Substitutions in a minibinder against a DUF4404 family protein

The target was a DUF4404 family protein from Chloroflexota.

Target sequence: MNTPEFQTLLEQLRHELESADSIDDKGRELLQALDADIHALLERSEQASLSSTLSRLDAAIVHFEVEHPRLTAALSQLFASLSNAGI

Starting binder sequence: SLIEKYKSLSPEERELKSEIIFLMMANETRAELRAQGKGSAKELEKGVEKVRAEFEKAKKEAAEEDAN

Predicted complex (target, then binder):
């Protein structure tokens, strides 16, 4: 669901991405795929798979958790928001 | 807890939601480990493996309770 709280979390994520030094090619690919999933979820909510979006968030969290802790925290907050809405 | 939530679901809902619930459990344990200063890749992977075993046990218990 696209709520003001969810939009705040997306803006926090954008902020952490702008602050991050050096994101590798694999990380960039993960973020591009996540962006596509989030756009699909927001535009066609009943047709987008929440499970697919959560799986991509998890993969991104795992990828970034050692070297990008602030970005990981933002991703984890977004994960929690979506997963709580889905169950 | 997420295991209690899982066991309260119908068999059909369990099948639909099992992956999401596991991912939620994994995300929670990684966050807890990071908060404790145990955020190395090996520590996080080991924590997720423990959660996987716990969730598989819960799945078997739910299936056994549905029998008969």
């Amino acid at each position: 669901m696209n709520t003001p709280e969810f939009q705040t979390l997306l803006e926090q994520l954008r902020h952490e991405l702008e602050s991050a030094d050096s994101i590798d090619d694999k990380g960039r690919e993960l973020l591009q795929a996540l962006d596509a999933d989030i756009h699909a979820l927001l535009e066609r909510s009943e047709q987008a798979s929440l499970s697919s979006t959560l799986s991509r968030l998890d993969a991104a969290i795992v990828h970034f958790e050692v070297e990008h802790p602030r970005l990981t925290a933002a991703l984890s907050q977004l994960f929690a928001s979506l997963s709580n809405a889905g169950i | 807890s997420l295991i209690e939530k899982y066991k309260s679901l119908s068999p059909e809902e369990r099948e639909l939601k099992s992956e999401i619930i596991f991912l939620m459990m994994a995300n929670e344990t990684r966050a807890e480990l990071r908060a404790q200063g145990k955020g190395s890749a090996k520590e996080l992977e080991k924590g997720v493996e423990k959660v996987r075993a716990e969730f598989e046990k819960a799945k078997k218990e739910a299936a056994e309770e549905d029998a008969n």

Every structure and every gain or loss described here was a computational estimate, not a measurement.

Trial 1 changed binder arginine 30 to histidine and valine 48 to asparagine. Against the starting design, the first reference, this variant lost on predicted affinity. The positions lay in the second and third helices, but neither design could be placed reliably on the target, so contacts could not explain the loss.

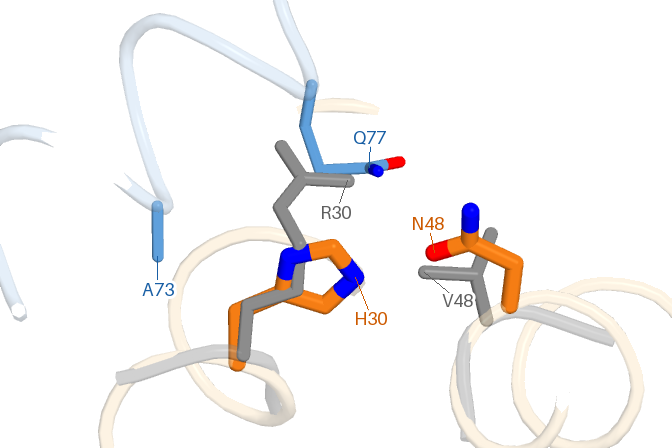
Arginine 30 to histidine and valine 48 to asparagine near target Ala73 and Gln77, with the old binder overlaid on the new pose (old side chains gray, new ones orange, target residues blue). The close-ups each come from a single predicted structure, whose polar contacts are dashed; a bond that most other predictions lack is treated as absent in the text.

Trial 2 changed lysine 17 to arginine and serine 18 to alanine, both in the second helix. The pair made for a worse predicted binder. Again there was no dependable binding geometry to interpret.

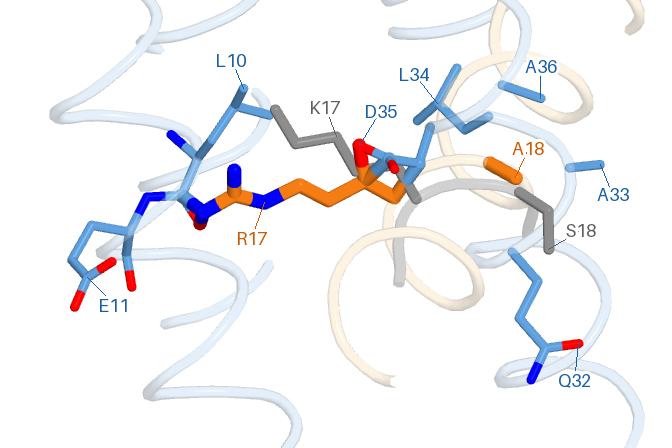
Lysine 17 to arginine and serine 18 to alanine near target Leu10, Glu11 and Gln32 to Ala36, with the old binder overlaid on the new pose.

Trial 3 changed leucine 16 to glutamate, alanine 31 to lysine, serine 40 to histidine and lysine 46 to arginine. Computed binding improved, and this became the reference. The binder now had a defined placement, with its second helix against the target. On that helix, Glu16 only grazed target Gln47, while Lys31 made no lasting contact, nor did His40 in a loop or Arg46 in the third helix. These contacts did not explain the gain, and no single substitution could be credited.

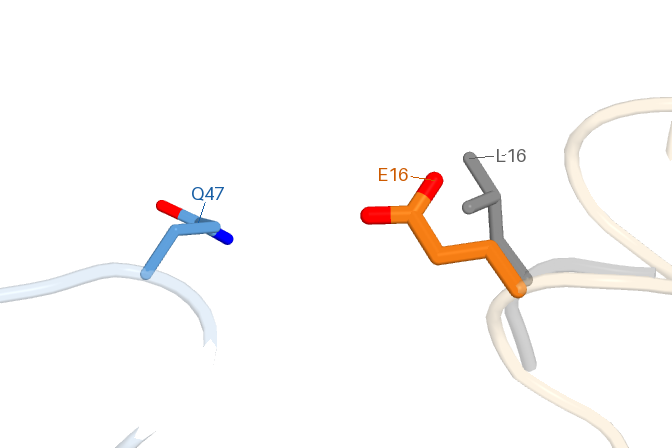
Leucine 16 to glutamate beside target Gln47.

Trial 4 changed lysine 17 to arginine and leucine 23 to aspartate. The variant lost heavily to the reference on predicted affinity. Binder Lys17 had only brushed target Gly86 and Ile87, but Leu23 had rested against target Leu54, Ser55, Asp58 and Phe79. A carboxylate probably suited neither the hydrophobic residues nor the acidic Asp58, and the complex became uncertain.

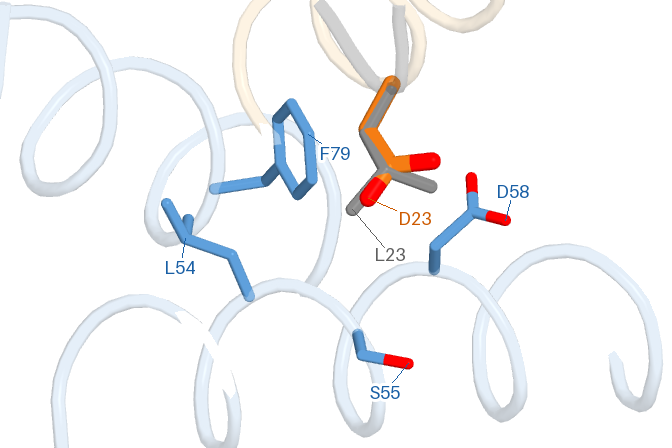
Leucine 23 to aspartate, overlaid on the earlier pose, with target Leu54, Ser55, Asp58 and Phe79.

Trial 5 changed lysine 5 to tryptophan, glutamate 16 to threonine, lysine 17 to serine and leucine 23 to methionine. Together they made for a much worse predicted binder, with no reliable placement. Binder Lys5, in the first helix, had leaned on target Ile87, which Lys17 also grazed. Methionine kept position 23 hydrophobic, so its different shape or the changes around Ile87 may have mattered.

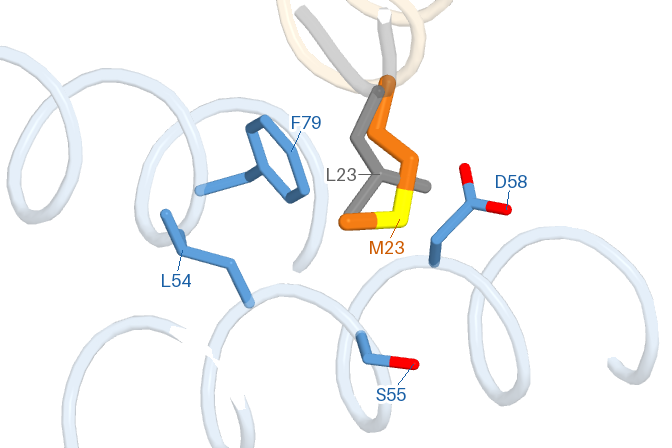
Leucine 23 to methionine with target Leu54, Ser55, Asp58 and Phe79.

Trial 6 changed methionine 24 to glutamate and alanine 53 to proline. Modelled binding weakened relative to the reference, and the docking became unclear. Binder Met24 had covered target Ser83 and Ile87, where a charge was probably unwelcome. Binder Ala53 had no persistent contact, but proline could have disrupted the third helix.

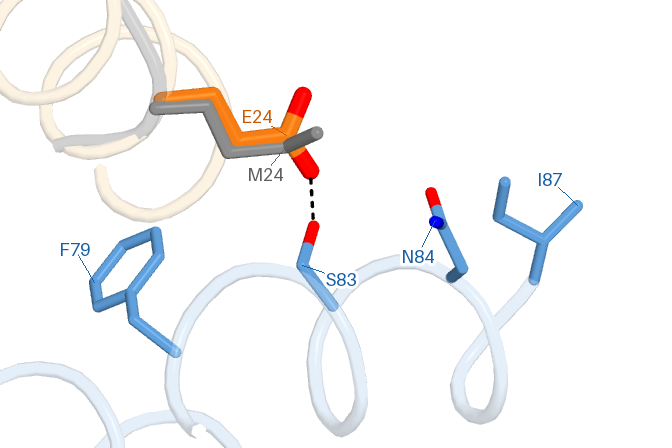
Methionine 24 to glutamate with target Phe79, Ser83, Asn84 and Ile87.

Trial 7 changed leucine 23 to tyrosine, methionine 24 to leucine and arginine 30 to tyrosine. The variant fell far behind the reference on predicted affinity. Binder Arg30 had formed salt bridges with target Asp58 and Glu65, which neutral tyrosine could not reproduce. Two packing residues were reshaped as well, and without a trustworthy complex the effects could not be separated.

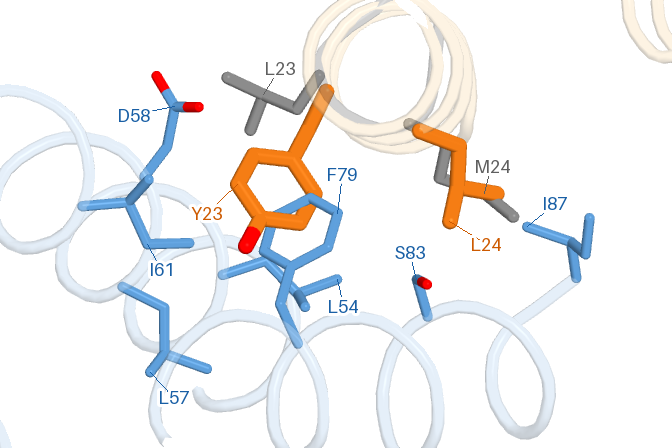
Leucine 23 to tyrosine and methionine 24 to leucine, overlaid on the earlier pose, with target residues including Leu54, Phe79 and Ile87.

Trial 8 changed asparagine 27 to arginine and arginine 30 to histidine. This made for a better predicted binder and a new reference. Binder Asn27 had lain against target Phe79. Arg27 kept that contact, reached target Ile61 and formed a salt bridge with Asp58, so its long, positively tipped side chain seemed suited to a hydrophobic patch beside an acid. Binder His30 replaced the former salt bridges with a hydrogen bond to target Glu65.

Nearby, binder Ile20 gained target Ser83 and Ile87, binder Leu23 traded Asp58 and Phe79 for Ser51, and binder Leu44 left Glu65. His30 had also appeared in the losing pair of trial 1, so its own value remained unclear.

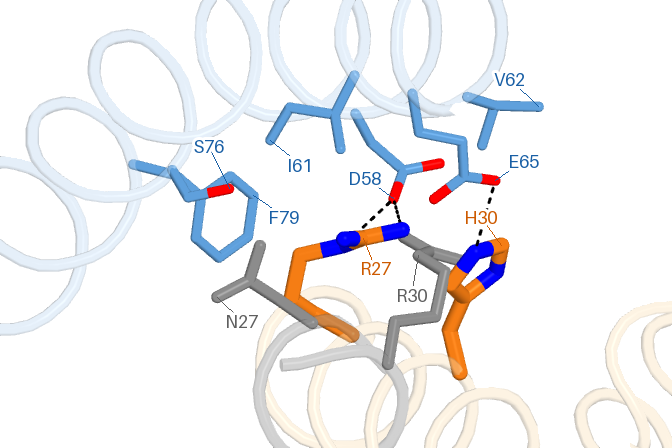
Asparagine 27 to arginine and arginine 30 to histidine with target residues including Asp58, Ile61, Glu65 and Phe79.

Trial 9 changed lysine 17 to arginine and glutamate 19 to phenylalanine. Computed binding weakened sharply, leaving no clear placement. Binder Glu19 had hydrogen bonded to target Ser51, which a phenylalanine side chain could not do. Arginine may also have disturbed the fit of binder position 17 against target Ile87.

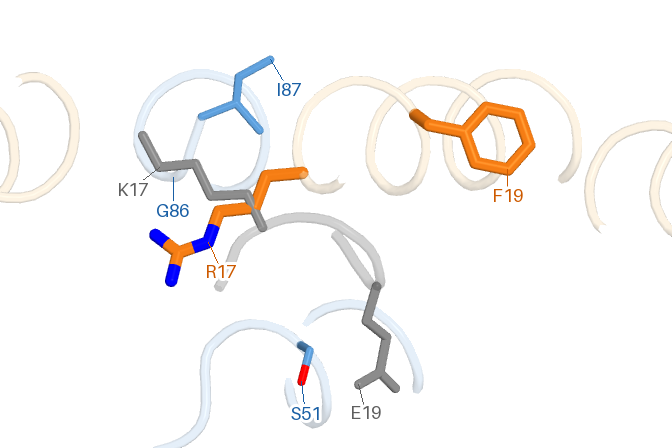
Lysine 17 to arginine and glutamate 19 to phenylalanine, overlaid on the earlier pose, with target Ser51, Gly86 and Ile87.

Trial 10 changed glutamate 19 to glutamine, isoleucine 20 to serine, leucine 23 to arginine and arginine 27 to histidine. The variant lost by a wide margin on predicted affinity and had no settled orientation. Binder Ile20 had nestled among target Leu50, Leu54, Ser83 and Ile87, a space that small, polar serine probably could not fill. The other substitutions put a charge beside target Leu54, removed the arginine paired with Asp58 and altered a partner of Ser51.

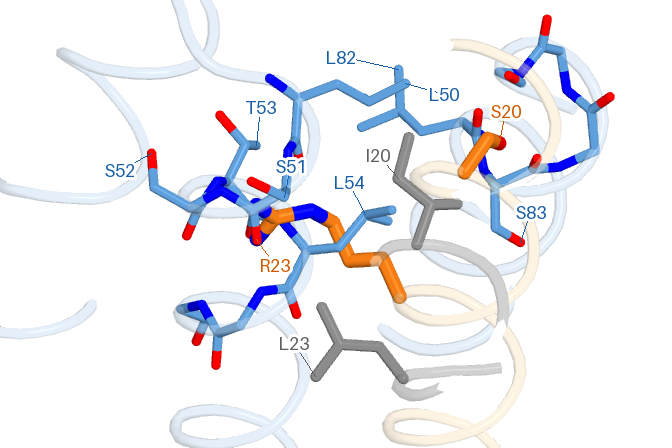
Isoleucine 20 to serine and leucine 23 to arginine, overlaid on the earlier pose, with target Leu50 to Arg56 and Leu82 to Gly86.

Trial 11 changed methionine 24 to glutamine, arginine 27 to lysine, glutamate 28 to glutamine and histidine 30 to arginine. The result was a much worse predicted binder with an uncertain interface. Lysine kept the charge at 27 but lacked arginine's flat guanidinium group, and binder Gln24 put a polar amide near target Ile87. Either could have hurt, as could replacing the histidine bonded to target Glu65. Binder Glu28 had made no regular contact.

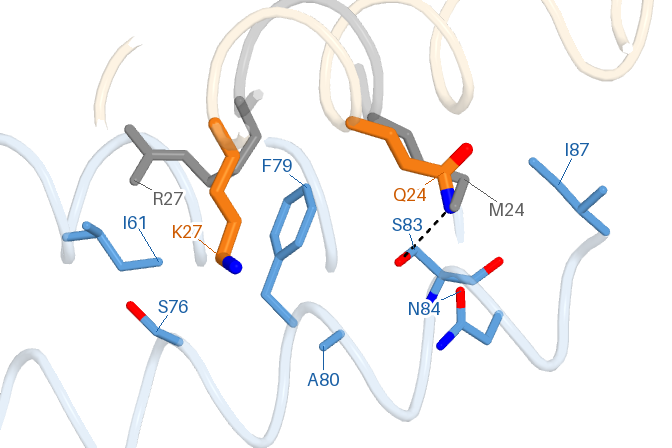
Arginine 27 to lysine and methionine 24 to glutamine with target residues including Ile61, Phe79, Ser83 and Ile87.

Trial 12 changed glutamate 19 to aspartate, methionine 24 to phenylalanine and arginine 27 to proline. Modelled binding dropped steeply, and no dependable complex emerged. Proline removed the partner of target Asp58 and probably distorted the main binding helix. Aspartate also shortened the reach toward target Ser51, while phenylalanine added bulk near Ser83.

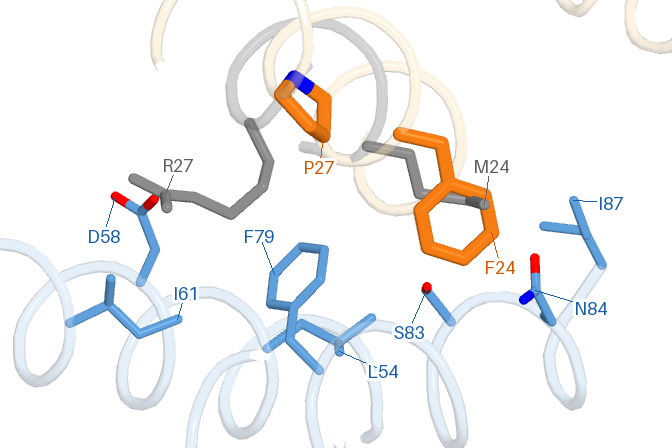
Arginine 27 to proline and methionine 24 to phenylalanine, overlaid on the earlier pose, with target residues including Asp58, Phe79 and Ser83.

Trial 13 changed glutamate 19 to glutamine, isoleucine 21 to arginine and leucine 23 to glutamine. The variant trailed the reference badly on predicted affinity and could not be positioned with confidence. Binder Ile21 had only skimmed target Ile87, whereas Leu23 had pressed against target Ser51, Leu54 and Ser55. Losing that hydrophobic side chain was one plausible cause.

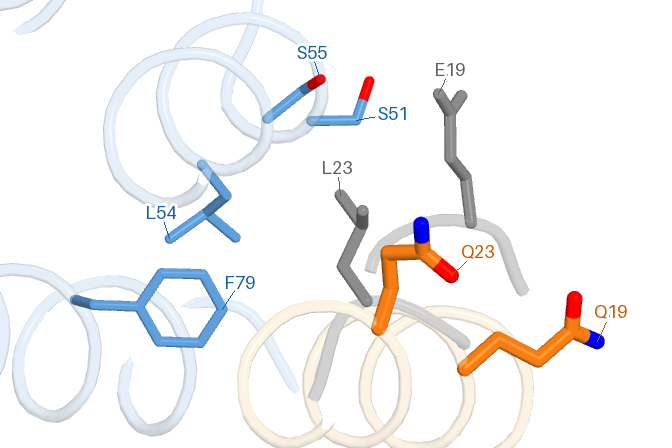
Leucine 23 to glutamine and glutamate 19 to glutamine, overlaid on the earlier pose, with target Ser51, Leu54, Ser55 and Phe79.

Trial 14 changed isoleucine 21 to valine and arginine 27 to aspartate. These made for a far worse predicted binder, again without a defined placement. Valine only trimmed a peripheral residue, so the charge reversal was the likelier cause. Aspartate would be expected to repel target Asp58 and offer little to Ile61 and Phe79.

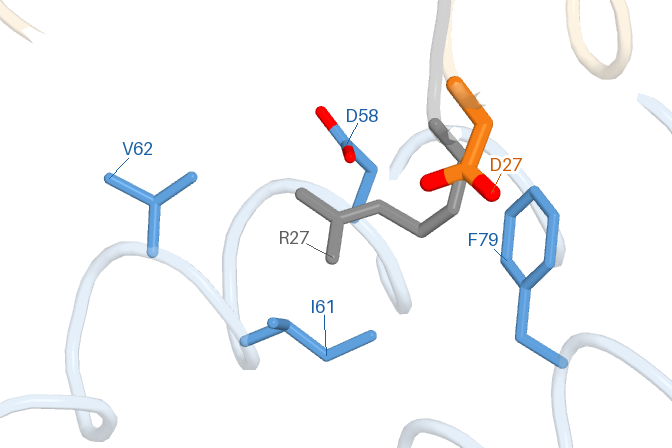
Arginine 27 to aspartate with target Asp58, Ile61, Val62 and Phe79.

Trial 15 changed methionine 25 to leucine, leucine 44 to lysine and alanine 53 to lysine. Computed binding improved greatly, and all three entered the reference. Binder Leu44 had lacked a steady partner, but Lys44 reached from the third helix to lie against target Val62 and form a salt bridge with Glu65. Binder positions 25 and 53 stayed off the interface.

Binder Arg34 gave up its own salt bridge to Glu65, while binder Glu16 gained a backbone hydrogen bond to target Gln47. Binder Arg27 and His30 added packing against target Asp58 and Val62, respectively. Lys44 offered the most direct explanation, although it was never tested alone.

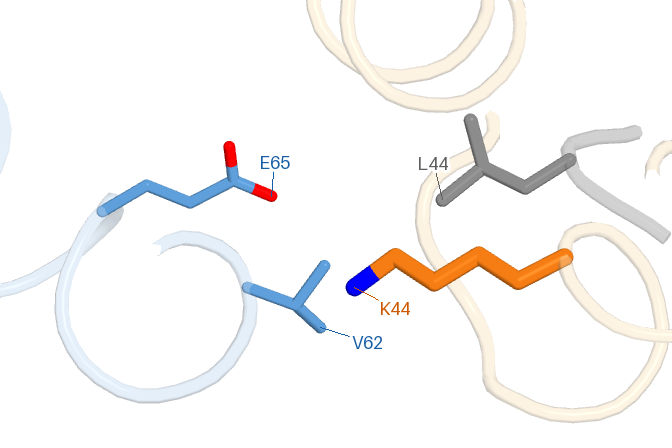
Leucine 44 to lysine with target Val62 and Glu65.

Trial 16 changed glutamate 16 to aspartate, arginine 27 to tyrosine and arginine 34 to leucine. Against the new reference, the variant lost heavily on predicted affinity, and its placement was doubtful. Tyrosine could not keep the salt bridge to target Asp58, and binder Arg34 had rested on target Glu65 and Val66. Removing two positive charges from beside these acids probably hurt, and the bond to target Gln47 may also have suffered.

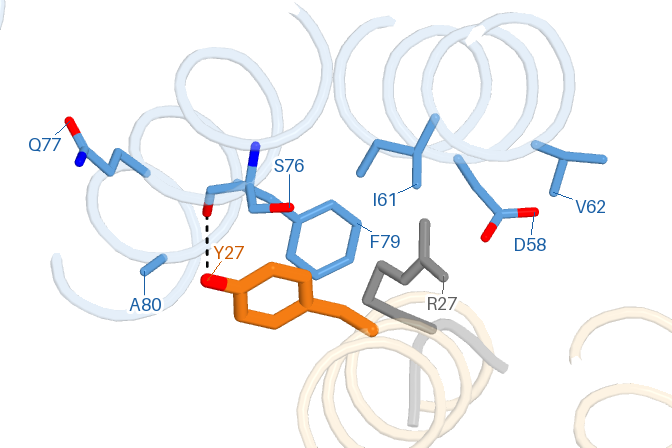
Arginine 27 to tyrosine with target residues including Asp58, Ile61 and Phe79.

Trial 17 changed isoleucine 20 to leucine and arginine 34 to lysine. The pair made for a much worse predicted binder, though the complex remained interpretable. Binder Leu20 kept target Ser83 and Ile87 and added Gly86, but lost Leu50, Ser51 and Leu54. Binder Lys34 hardly reached target Glu65. The hydrogen bond to target Gln47 also went, as did the packing of binder Lys17 against Ile87 and Arg27 against Asp58. Both swaps preserved chemical class, which suggested that shape and reach mattered.

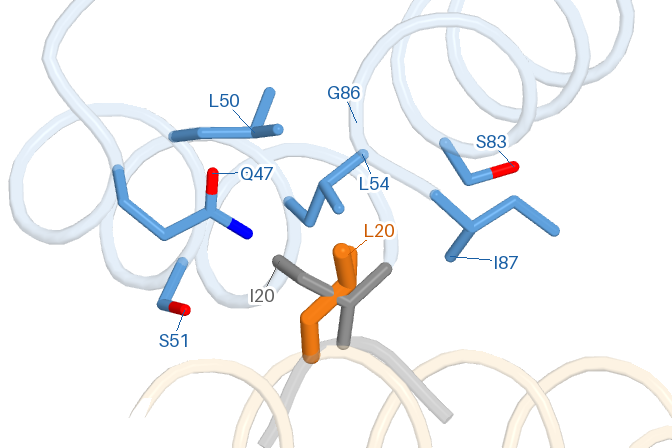
Isoleucine 20 to leucine with target residues including Leu50, Leu54, Ser83 and Ile87.

Trial 18 changed leucine 23 to tyrosine, methionine 24 to phenylalanine and arginine 34 to tyrosine. Modelled binding was greatly weakened, with no credible docking. The original residues had met target Ser51 and Ser55, Ser83 and Ile87, and Glu65 and Val66, respectively. Rigid aromatic rings may have crowded those surfaces.

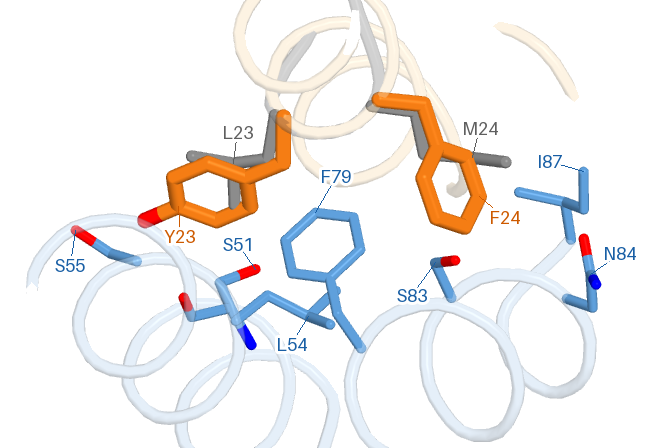
Leucine 23 to tyrosine and methionine 24 to phenylalanine, overlaid on the earlier pose, with target residues including Ser51, Ser55, Ser83 and Ile87.

The best design was that of trial 15, carrying the substitutions from trials 3, 8 and 15. It had a confidently modelled interface and was predicted to bind far better than the start.

Final binder sequence: SLIEKYKSLSPEEREEKSEIIFLMLARETHKELRAQGKGHAKEKERGVEKVRKEFEKAKKEAAEEDAN

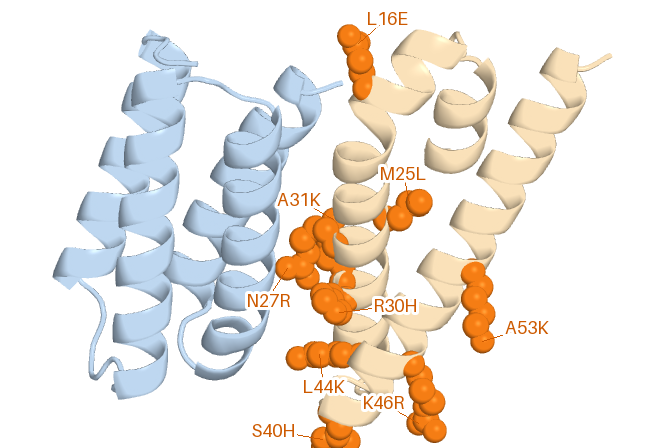
The whole final complex, with the target pale blue, the binder pale orange and side chains that differ from the start as orange spheres.

The predictions favored a binding helix with a hydrophobic, nonaromatic center: Ile20 spanning target Leu50, Leu54 and Ile87, Leu23 against target Ser51 and Ser55, and Met24 against target Ser83 and Ile87. At one end, the binder's polar Glu16, Lys17 and Glu19 met target Gln47, Ile87 and Ser51, respectively. At the other, long positive side chains suited the target's acids and their hydrophobic neighbors: binder Arg27 at Asp58, Ile61 and Phe79, binder Arg34 at Glu65 and Val66, and binder Lys44 at Val62 and Glu65. Binder His30 ended up against target Val62, hydrogen bonded to Asp58.

The predictions disfavored charged, polar or aromatic replacements in the hydrophobic center, prolines within helices, and replacing Arg27 or Arg34. Even conservative swaps at the interface appeared in losing designs. Because substitutions always came in groups, each preference remained an inference.